Tuning a minibinder against an aromatic ring hydroxylase

The target is an aromatic ring hydroxylase, or possibly one domain of it.

Target sequence: MIDLDEVRERLKEVFDPEIGINVVDLGLIYVIEETEQGTVHVEMTMTTPGCPAHDTLSQSVEWAAAHATGVSMVYVDVVWDPPWTPECMSEEARAQLRI

The starting binder is a helical protein of 90 residues: SRRKKIKKLLKIIKKMLKDLKKEFKRENGDDDVEIIALIDAALELLDAGDDRETLHELWRKLQELYANMSKKYRKPVSKIMKIFIKIMAQ

Modelled complex:
């Protein structure tokens, strides 16, 4: 059985290249689940639809999740509903952006 | 004050949108009325206030603008959206 908290912690190492905040604190990760033994499914979104970096970002999420203990396969789905809003950000993300 | 910082950032976004509209019309004329209408809607929302619901509608308009403008304009629109994200974090 995969430790999904470990998966989430590894995803904090993946940063949105435009904002410079990790994908978990930005609130881009909607679902992390084990669908079969050793298989992790991640649903994520992007701050901006059609951003040229989104393929690279989803690949980074896939790579980070694949390095969690016991993971043999990762599926990352980029979804657009619900749309991301800045209210999705954690307090940690908000603190980094305060001027 | 935090409120003064937010008002300053909103003024910057307003100027950036006005400059975007001017540049877009110079390069494209009136060929894409829908883009001009999206920019005007965003400017109207900036004038309507800074309450949560108005800011949410403004964000949705900025996303719509980003998705519908040609790739040439995505960088300028992305800059506006980044400043908006900072406003929402305050």
């Amino acid at each position: 059985m995969i430790d999904l908290d470990e998966v989430r912690e590894r995803l904090k190492e993946v940063f949105d290249p435009e904002i410079g905040i990790n994908v978990v604190d930005l609130g881009l990760i909607y679902v992390i689940e084990e669908t079969e033994q050793g298989t992790v499914h991640v649903e994520m979104t992007m701050t901006t639809p059609g951003c040229p970096a989104h393929d690279t970002l989803s690949q980074s999420v896939e790579w980070a999740a694949a390095h969690a203990t016991g993971v043999s396969m990762v599926y990352v789905d980029v979804v657009w509903d619900p749309p991301w809003t800045p209210e999705c950000m954690s307090e940690e993300a908000r603190a980094q952006l305060r001027i | 004050s935090r409120r003064k910082k937010i008002k300053k950032l909103l003024k910057i976004i307003k100027k950036m949108l006005k400059d975007l509209k001017k540049e877009f019309k110079r390069e494209n004329g009136d060929d894409d009325v829908e883009i001009i209408a999206l920019i005007d809607a965003a400017l109207e929302l900036l004038d309507a206030g800074d309450d949560r619901e108005t800011l949410h509608e403004l964000w949705r308009k900025l996303q719509e603008l980003y998705a519908n403008m040609s790739k040439k304009y995505r960088k300028p629109v992305s800059k506006i959206m980044k400043i908006f994200i900072k406003i929402m974090a305050q």

The site on the target is made mostly of loops, including Glu18 and Ile19, Thr47 to Pro52, Pro83 to Thr85, and the terminal Arg98 and Ile99. Helices contribute Pro86, Glu87, Arg94 and Leu97.

All structures here are computed, as is every verdict on whether binding rises, falls or holds. Each step changes the binder, starting from the incumbent, the best design so far.

Problem 1. True or false: His56Tyr with Met81Leu would boost the binder's predicted affinity.

Solution. False; predicted affinity falls sharply. In the starting design, His56 on helix 3 hydrogen-bonds to the target's Glu87, and Met81 on helix 4 rests against the target's Thr48. The variant cannot be placed reliably on the target, so neither change can be singled out.

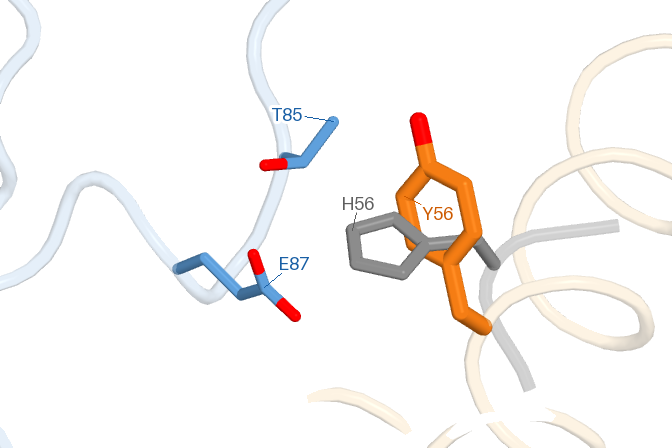
His56Tyr near target Thr85 and Glu87, with the old side chain gray, the new one orange and target residues blue. Here and below, any dashes link polar atoms that lie close in one sampled model; some don't hold up in repeat predictions, and the text doesn't count them.

Problem 2. May I ask whether Lys86Ile is bad news for modelled binding?

Solution. No, it is good news, and the variant becomes the incumbent. Lys86 on helix 4 only grazes the target's Leu97, while isoleucine grazes both Leu97 and Ile99. A nonpolar side chain plausibly suits these greasy neighbors better, though the contact is light. The gain comes even though binder Ser78 loses its hydrogen bond to target Glu18 and binder Arg2 nears the like-charged target Arg98.

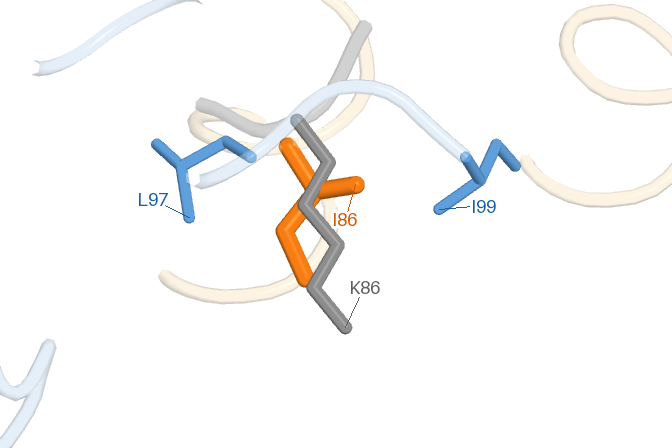
Lys86Ile beside target Leu97 and Ile99.

Problem 3. True or false: the variant with Arg74Tyr and Gln90Ile is predicted to bind less tightly than the incumbent.

Solution. True, much less tightly. Tyrosine at 74 adds only a glancing contact with the target's Pro52. At the binder's tip, Gln90 hydrogen-bonds to the backbone of target Leu97 and Ile99, whereas isoleucine, lacking a polar side chain, merely brushes Arg98. Those lost bonds are a likely cost, and binder Lys5 also leaves target Ile99.

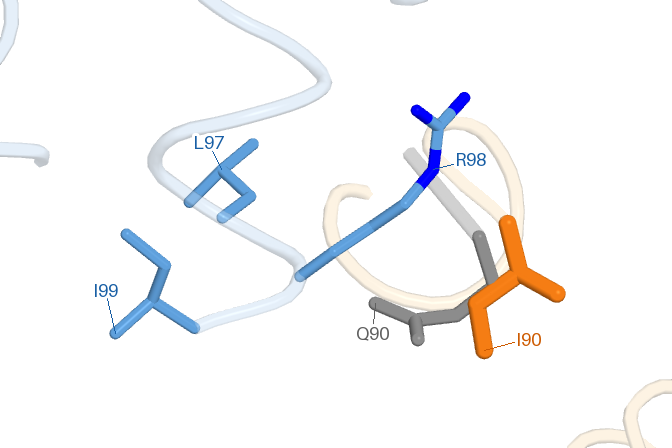
Gln90Ile beside target Leu97, Arg98 and Ile99.

Problem 4. If you tried Lys82Arg with Ala89Leu, what would you expect for binding?

Solution. A steep predicted decline, with no dependable model of the complex. On the incumbent's helix 4, Lys82 hydrogen-bonds to the backbone of target Glu18, and Ala89 nestles against target Arg94 and Leu97. Leucine may be too large for that space, but the arginine could also be responsible.

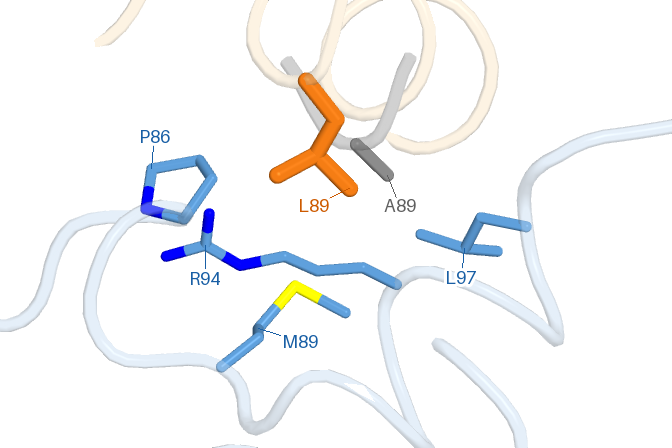
Ala89Leu among target Pro86, Met89, Arg94 and Leu97.

Problem 5. How does Ile86Arg with Met88Trp stack up against the incumbent on predicted binding?

Solution. Roughly level, so the incumbent stays. Arg86 lies against the target's Leu97 and hydrogen-bonds to its backbone. Trp88 keeps methionine's contacts with target Pro86 and Arg94 and also reaches Glu87. The added contacts bring no clear net gain.

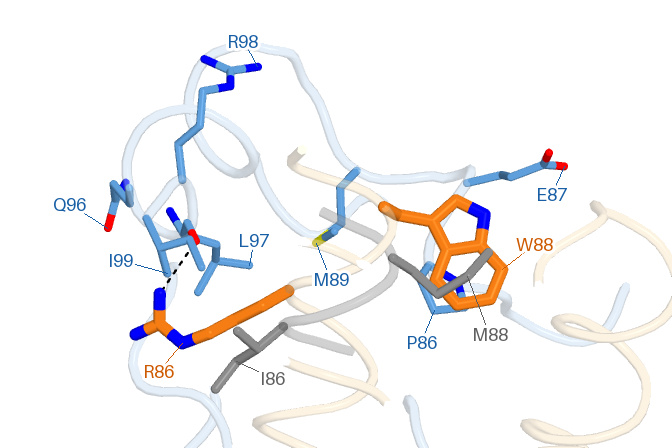
Met88Trp and Ile86Arg, with target residues including Pro86, Glu87 and Leu97.

Problem 6. Does Tyr66Thr with Ile86Val reduce the binder's computed affinity?

Solution. No, it seems steady, and the incumbent remains. Tyr66 on helix 3 covers the target's Thr48, Pro49 and Cys51, while the smaller threonine reaches only Pro49. Valine at 86 keeps isoleucine's light contacts. The aromatic ring appears dispensable here, although a new contact between binder Gln90 and target Ile99 may compensate.

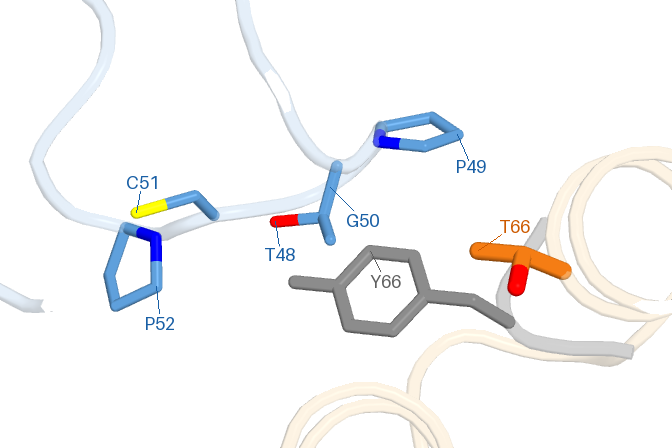
Tyr66Thr against the target loop from Thr48 to Pro52.

Problem 7. True or false: Lys5Val with Tyr66Ile would raise predicted affinity.

Solution. False; it stays about level, and neither change is kept. Valine on helix 1 leans on the target's Ile99, as lysine does. Isoleucine at 66 retains only target Pro49, again suggesting that the ring's wider reach is optional.

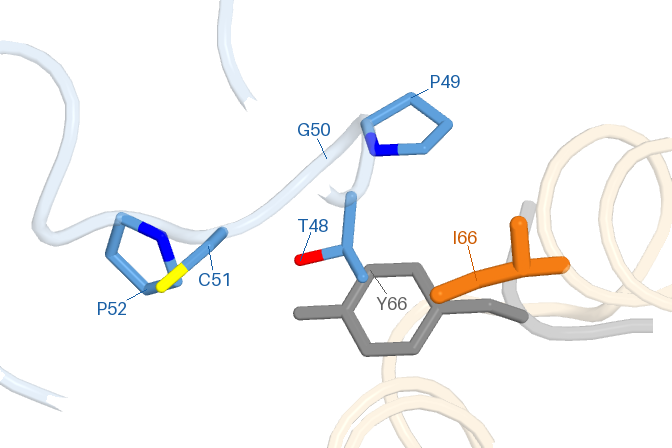
Tyr66Ile against the target loop from Thr48 to Pro52.

Problem 8. Is Leu9Thr with Tyr66Met bad news for modelled binding?

Solution. Yes, it is bad news. Leu9 on helix 1 skims the target's Ile99, and threonine loses that touch. Methionine at 66 holds only target Pro49, like the two tolerated replacements before it. Suspicion therefore leans toward Leu9Thr, which might weaken the binder's own helix packing, but the contacts do not settle it.

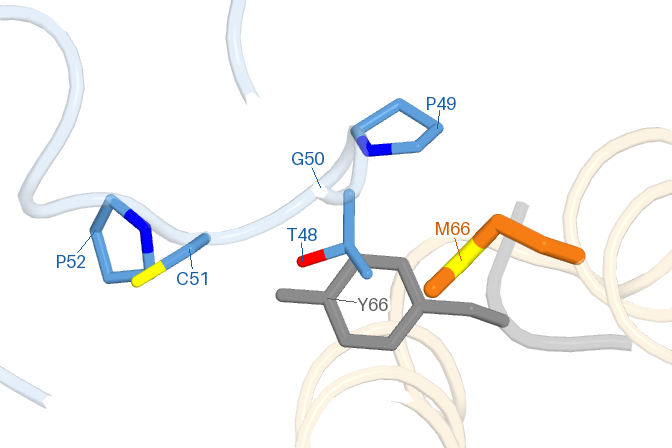
Tyr66Met against the target loop from Thr48 to Pro52.

Problem 9. True or false: the variant with Arg60Phe and Lys71Pro is predicted to bind less tightly than the incumbent.

Solution. False; it is predicted to bind more tightly, and both changes carry forward. Arg60 on helix 3 has no lasting contact with the target, but phenylalanine settles onto target Pro83 and Thr85. Aromatic rings pair well with proline, making this the likelier source of the gain. Position 71 stays clear of the target, though proline could matter through the binder's shape.

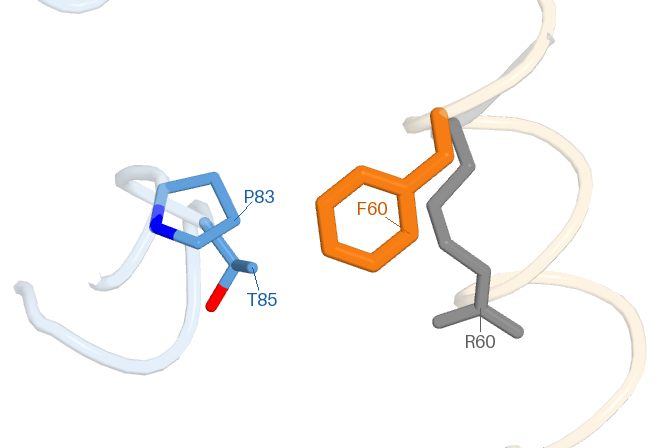
Arg60Phe beside target Pro83 and Thr85.

Problem 10. What would you anticipate for binding if you tried Met81Gln with Ile85Glu?

Solution. A large predicted decline, and the binder no longer finds a convincing position. Ile85 on helix 4 sits against a hydrophobic cluster of target Ile19, Trp84 and Met89, with the binder's Met81 nearby on target Thr48. Burying a charged glutamate there would probably be costly, and the polar glutamine may add to the damage.

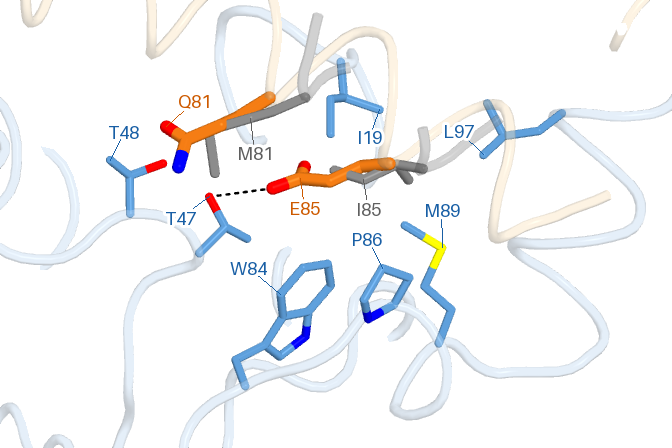
Ile85Glu and Met81Gln, with target residues including Ile19, Thr48, Trp84 and Met89.

Problem 11. How does Phe84Leu with Met88Lys compare with the incumbent on computed binding?

Solution. Far behind it. The binder's Phe84 and Met88 both lie against the target's Pro86, and leucine at 84 loses that contact. Lys88 keeps its own and forms a salt bridge with target Glu87, but binder Arg52 loses its bridge to the same residue. The result may reflect thinner nonpolar cover of the proline, with one salt bridge simply traded for another.

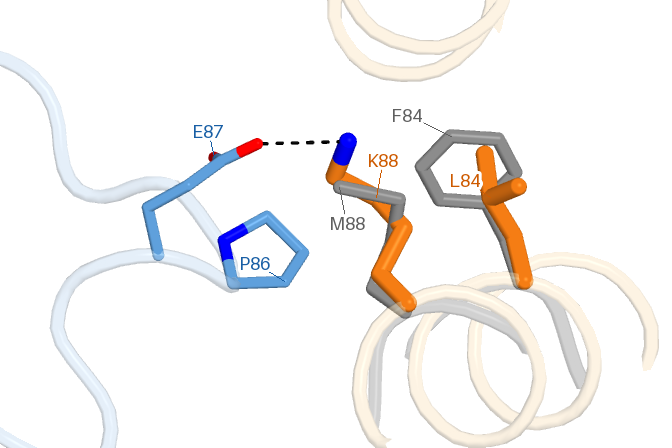
Met88Lys and Phe84Leu beside target Pro86 and Glu87.

Problem 12. Does Ile35Val lower the binder's predicted affinity?

Solution. No, it seems unchanged, and the incumbent stands. Neither side chain at this helix 2 position makes lasting contact with the target, so trimming one carbon plausibly matters little.

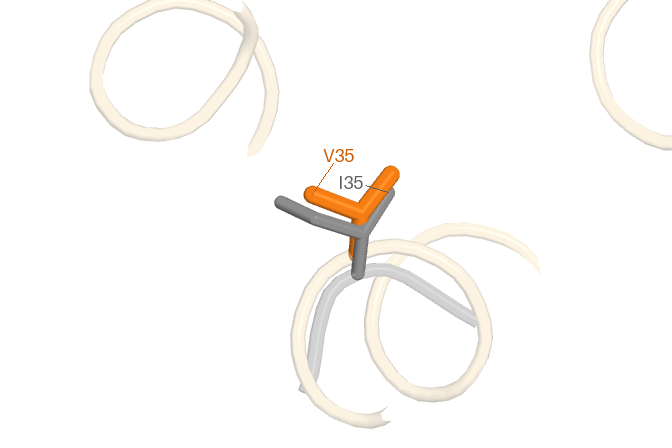
Ile35Val, with no target residue near enough to draw.

Problem 13. True or false: Trp59Ala with Lys82Tyr would boost computed affinity.

Solution. False; computed affinity drops steeply, leaving no trustworthy arrangement of the complex. Trp59 on helix 3 spreads over target Trp84, Thr85 and Pro86 and hydrogen-bonds to the Trp84 backbone, which alanine's methyl group cannot replace. Yet both variants that alter Lys82, the binder's link to target Glu18, fare this badly, so the tryptophan cannot take all the blame.

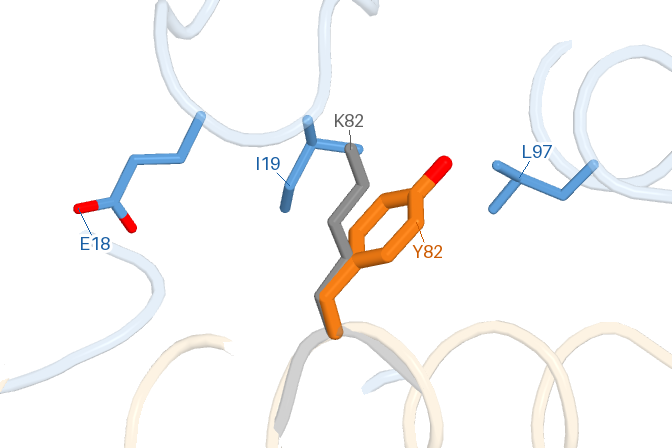
Lys82Tyr near target Glu18, Ile19 and Leu97, with the variant laid onto the earlier design's pose.

Problem 14. May I ask whether His56Leu with Gln90Asn is bad news for predicted binding?

Solution. No, it is good news, and this becomes the incumbent. His56 by now touches just the target's Thr85, whereas leucine lies against both Thr85 and Glu87. Gln90 now bonds only to the backbone of target Leu97; the shorter asparagine bonds to Ile99 as well and fits against Arg98 and Ile99. Either change could supply the gain, which survives some losses, including the contact of binder Phe84 with target Pro86. That contact alone therefore seems unlikely to explain step 11.

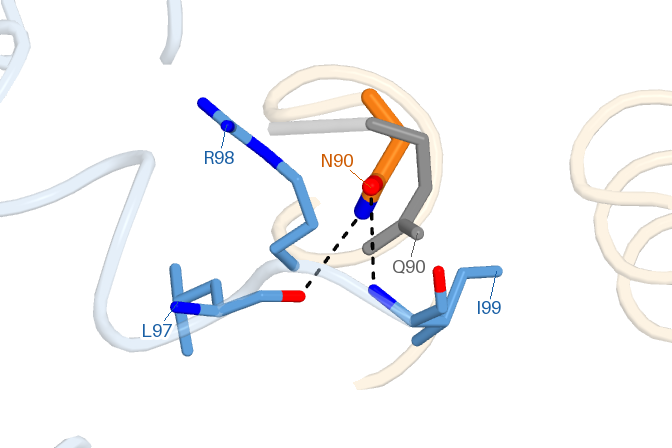
Gln90Asn beside target Leu97, Arg98 and Ile99.

Problem 15. True or false: the variant with Phe60Asp and Arg74Gln is expected to bind less tightly than the incumbent.

Solution. True, it is expected to bind less tightly. Aspartate gives up phenylalanine's hold on target Pro83 and Thr85, and glutamine at 74 loses arginine's faint touch on target Gly50 and Pro52. The missing ring is the likelier cause, in keeping with step 9.

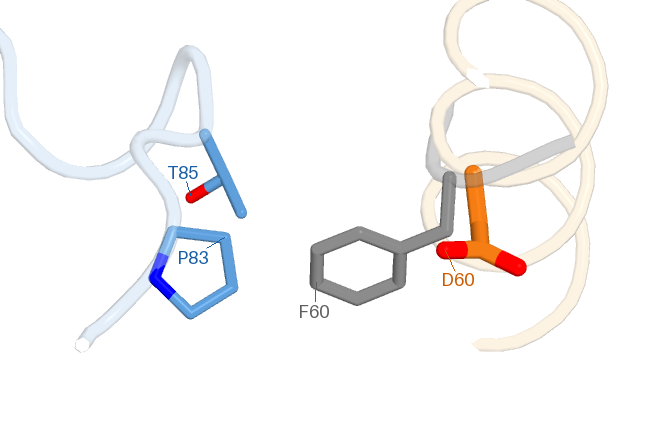
Phe60Asp beside target Pro83 and Thr85.

Problem 16. If you tried Arg2Gly with Ile86Arg, what outcome for binding would you anticipate?

Solution. A predicted decline. Glycine on helix 1 removes a like-charge pairing with the target's Arg98, but also the packing against it. Arg86 again bonds to the backbone of target Leu97, while binder Asn90 loses its own bond there and its packing against target Ile99. The two may compete for that backbone, or glycine may loosen the helix.

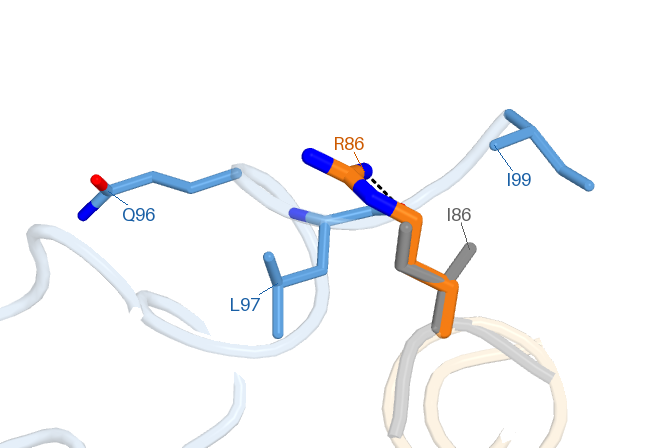
Ile86Arg beside target Gln96, Leu97 and Ile99.

Problem 17. How does Arg74Gln with Met81Ile stack up against the incumbent on modelled binding?

Solution. Ahead of it, and both changes are kept. Gln74 again stays off the target, and Ile81 touches target Thr48 more lightly than methionine does. Meanwhile, binder Gln63 leaves target Thr47, Pro49 and Trp84 to rest against Thr48 and hydrogen-bond to it. That rearrangement may account for the gain. Since Arg74Gln appears in this improved design, the decline in step 15 points more firmly to Phe60Asp.

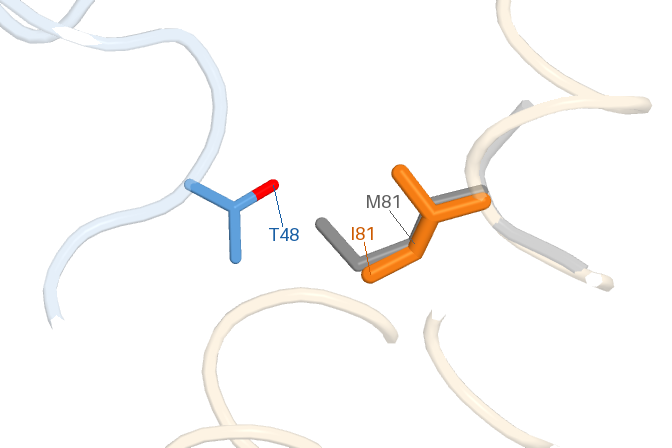
Met81Ile beside target Thr48.

This design is the best overall, with a confidently modelled interface and predicted binding far better than the start. It carries His56Leu, Arg60Phe, Lys71Pro, Arg74Gln, Met81Ile, Lys86Ile and Gln90Asn.

Final sequence: SRRKKIKKLLKIIKKMLKDLKKEFKRENGDDDVEIIALIDAALELLDAGDDRETLLELWFKLQELYANMSPKYQKPVSKIIKIFIIIMAN

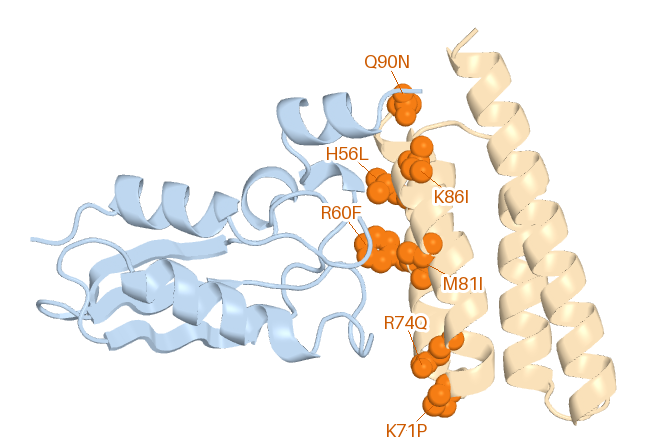
The final complex, with the target pale blue, the binder pale orange and the side chains that differ from the start as orange spheres.

What does this target want? The predictions favor nonpolar cover for its stretch from Pro83 to Glu87, supplied by the binder's Leu56, Trp59, Phe60 and Met88. They also favor a hydrophobic residue at binder position 85, facing target Ile19, Trp84 and Met89, and a small one at 89, facing target Arg94 and Leu97. Of all the improvements, only isoleucine at 86, beside target Leu97 and Ile99, is tested alone.

Around this core, the favored design pairs binder Arg52 with target Glu87, Lys82 with Glu18, and Gln63 with Thr48, while the short amide of Asn90 bonds to the target's terminal backbone. Binder positions 5, 35 and 66 appear to have some latitude.

Although paired changes blur the blame, the predictions argue against acidic residues at binder positions 60 and 85, lysine at 88, shrinking Trp59 or Phe84, enlarging Ala89, replacing Lys82, and making position 90 nonpolar. An added salt bridge or hydrogen bond deserves caution when it may only displace one the binder already makes.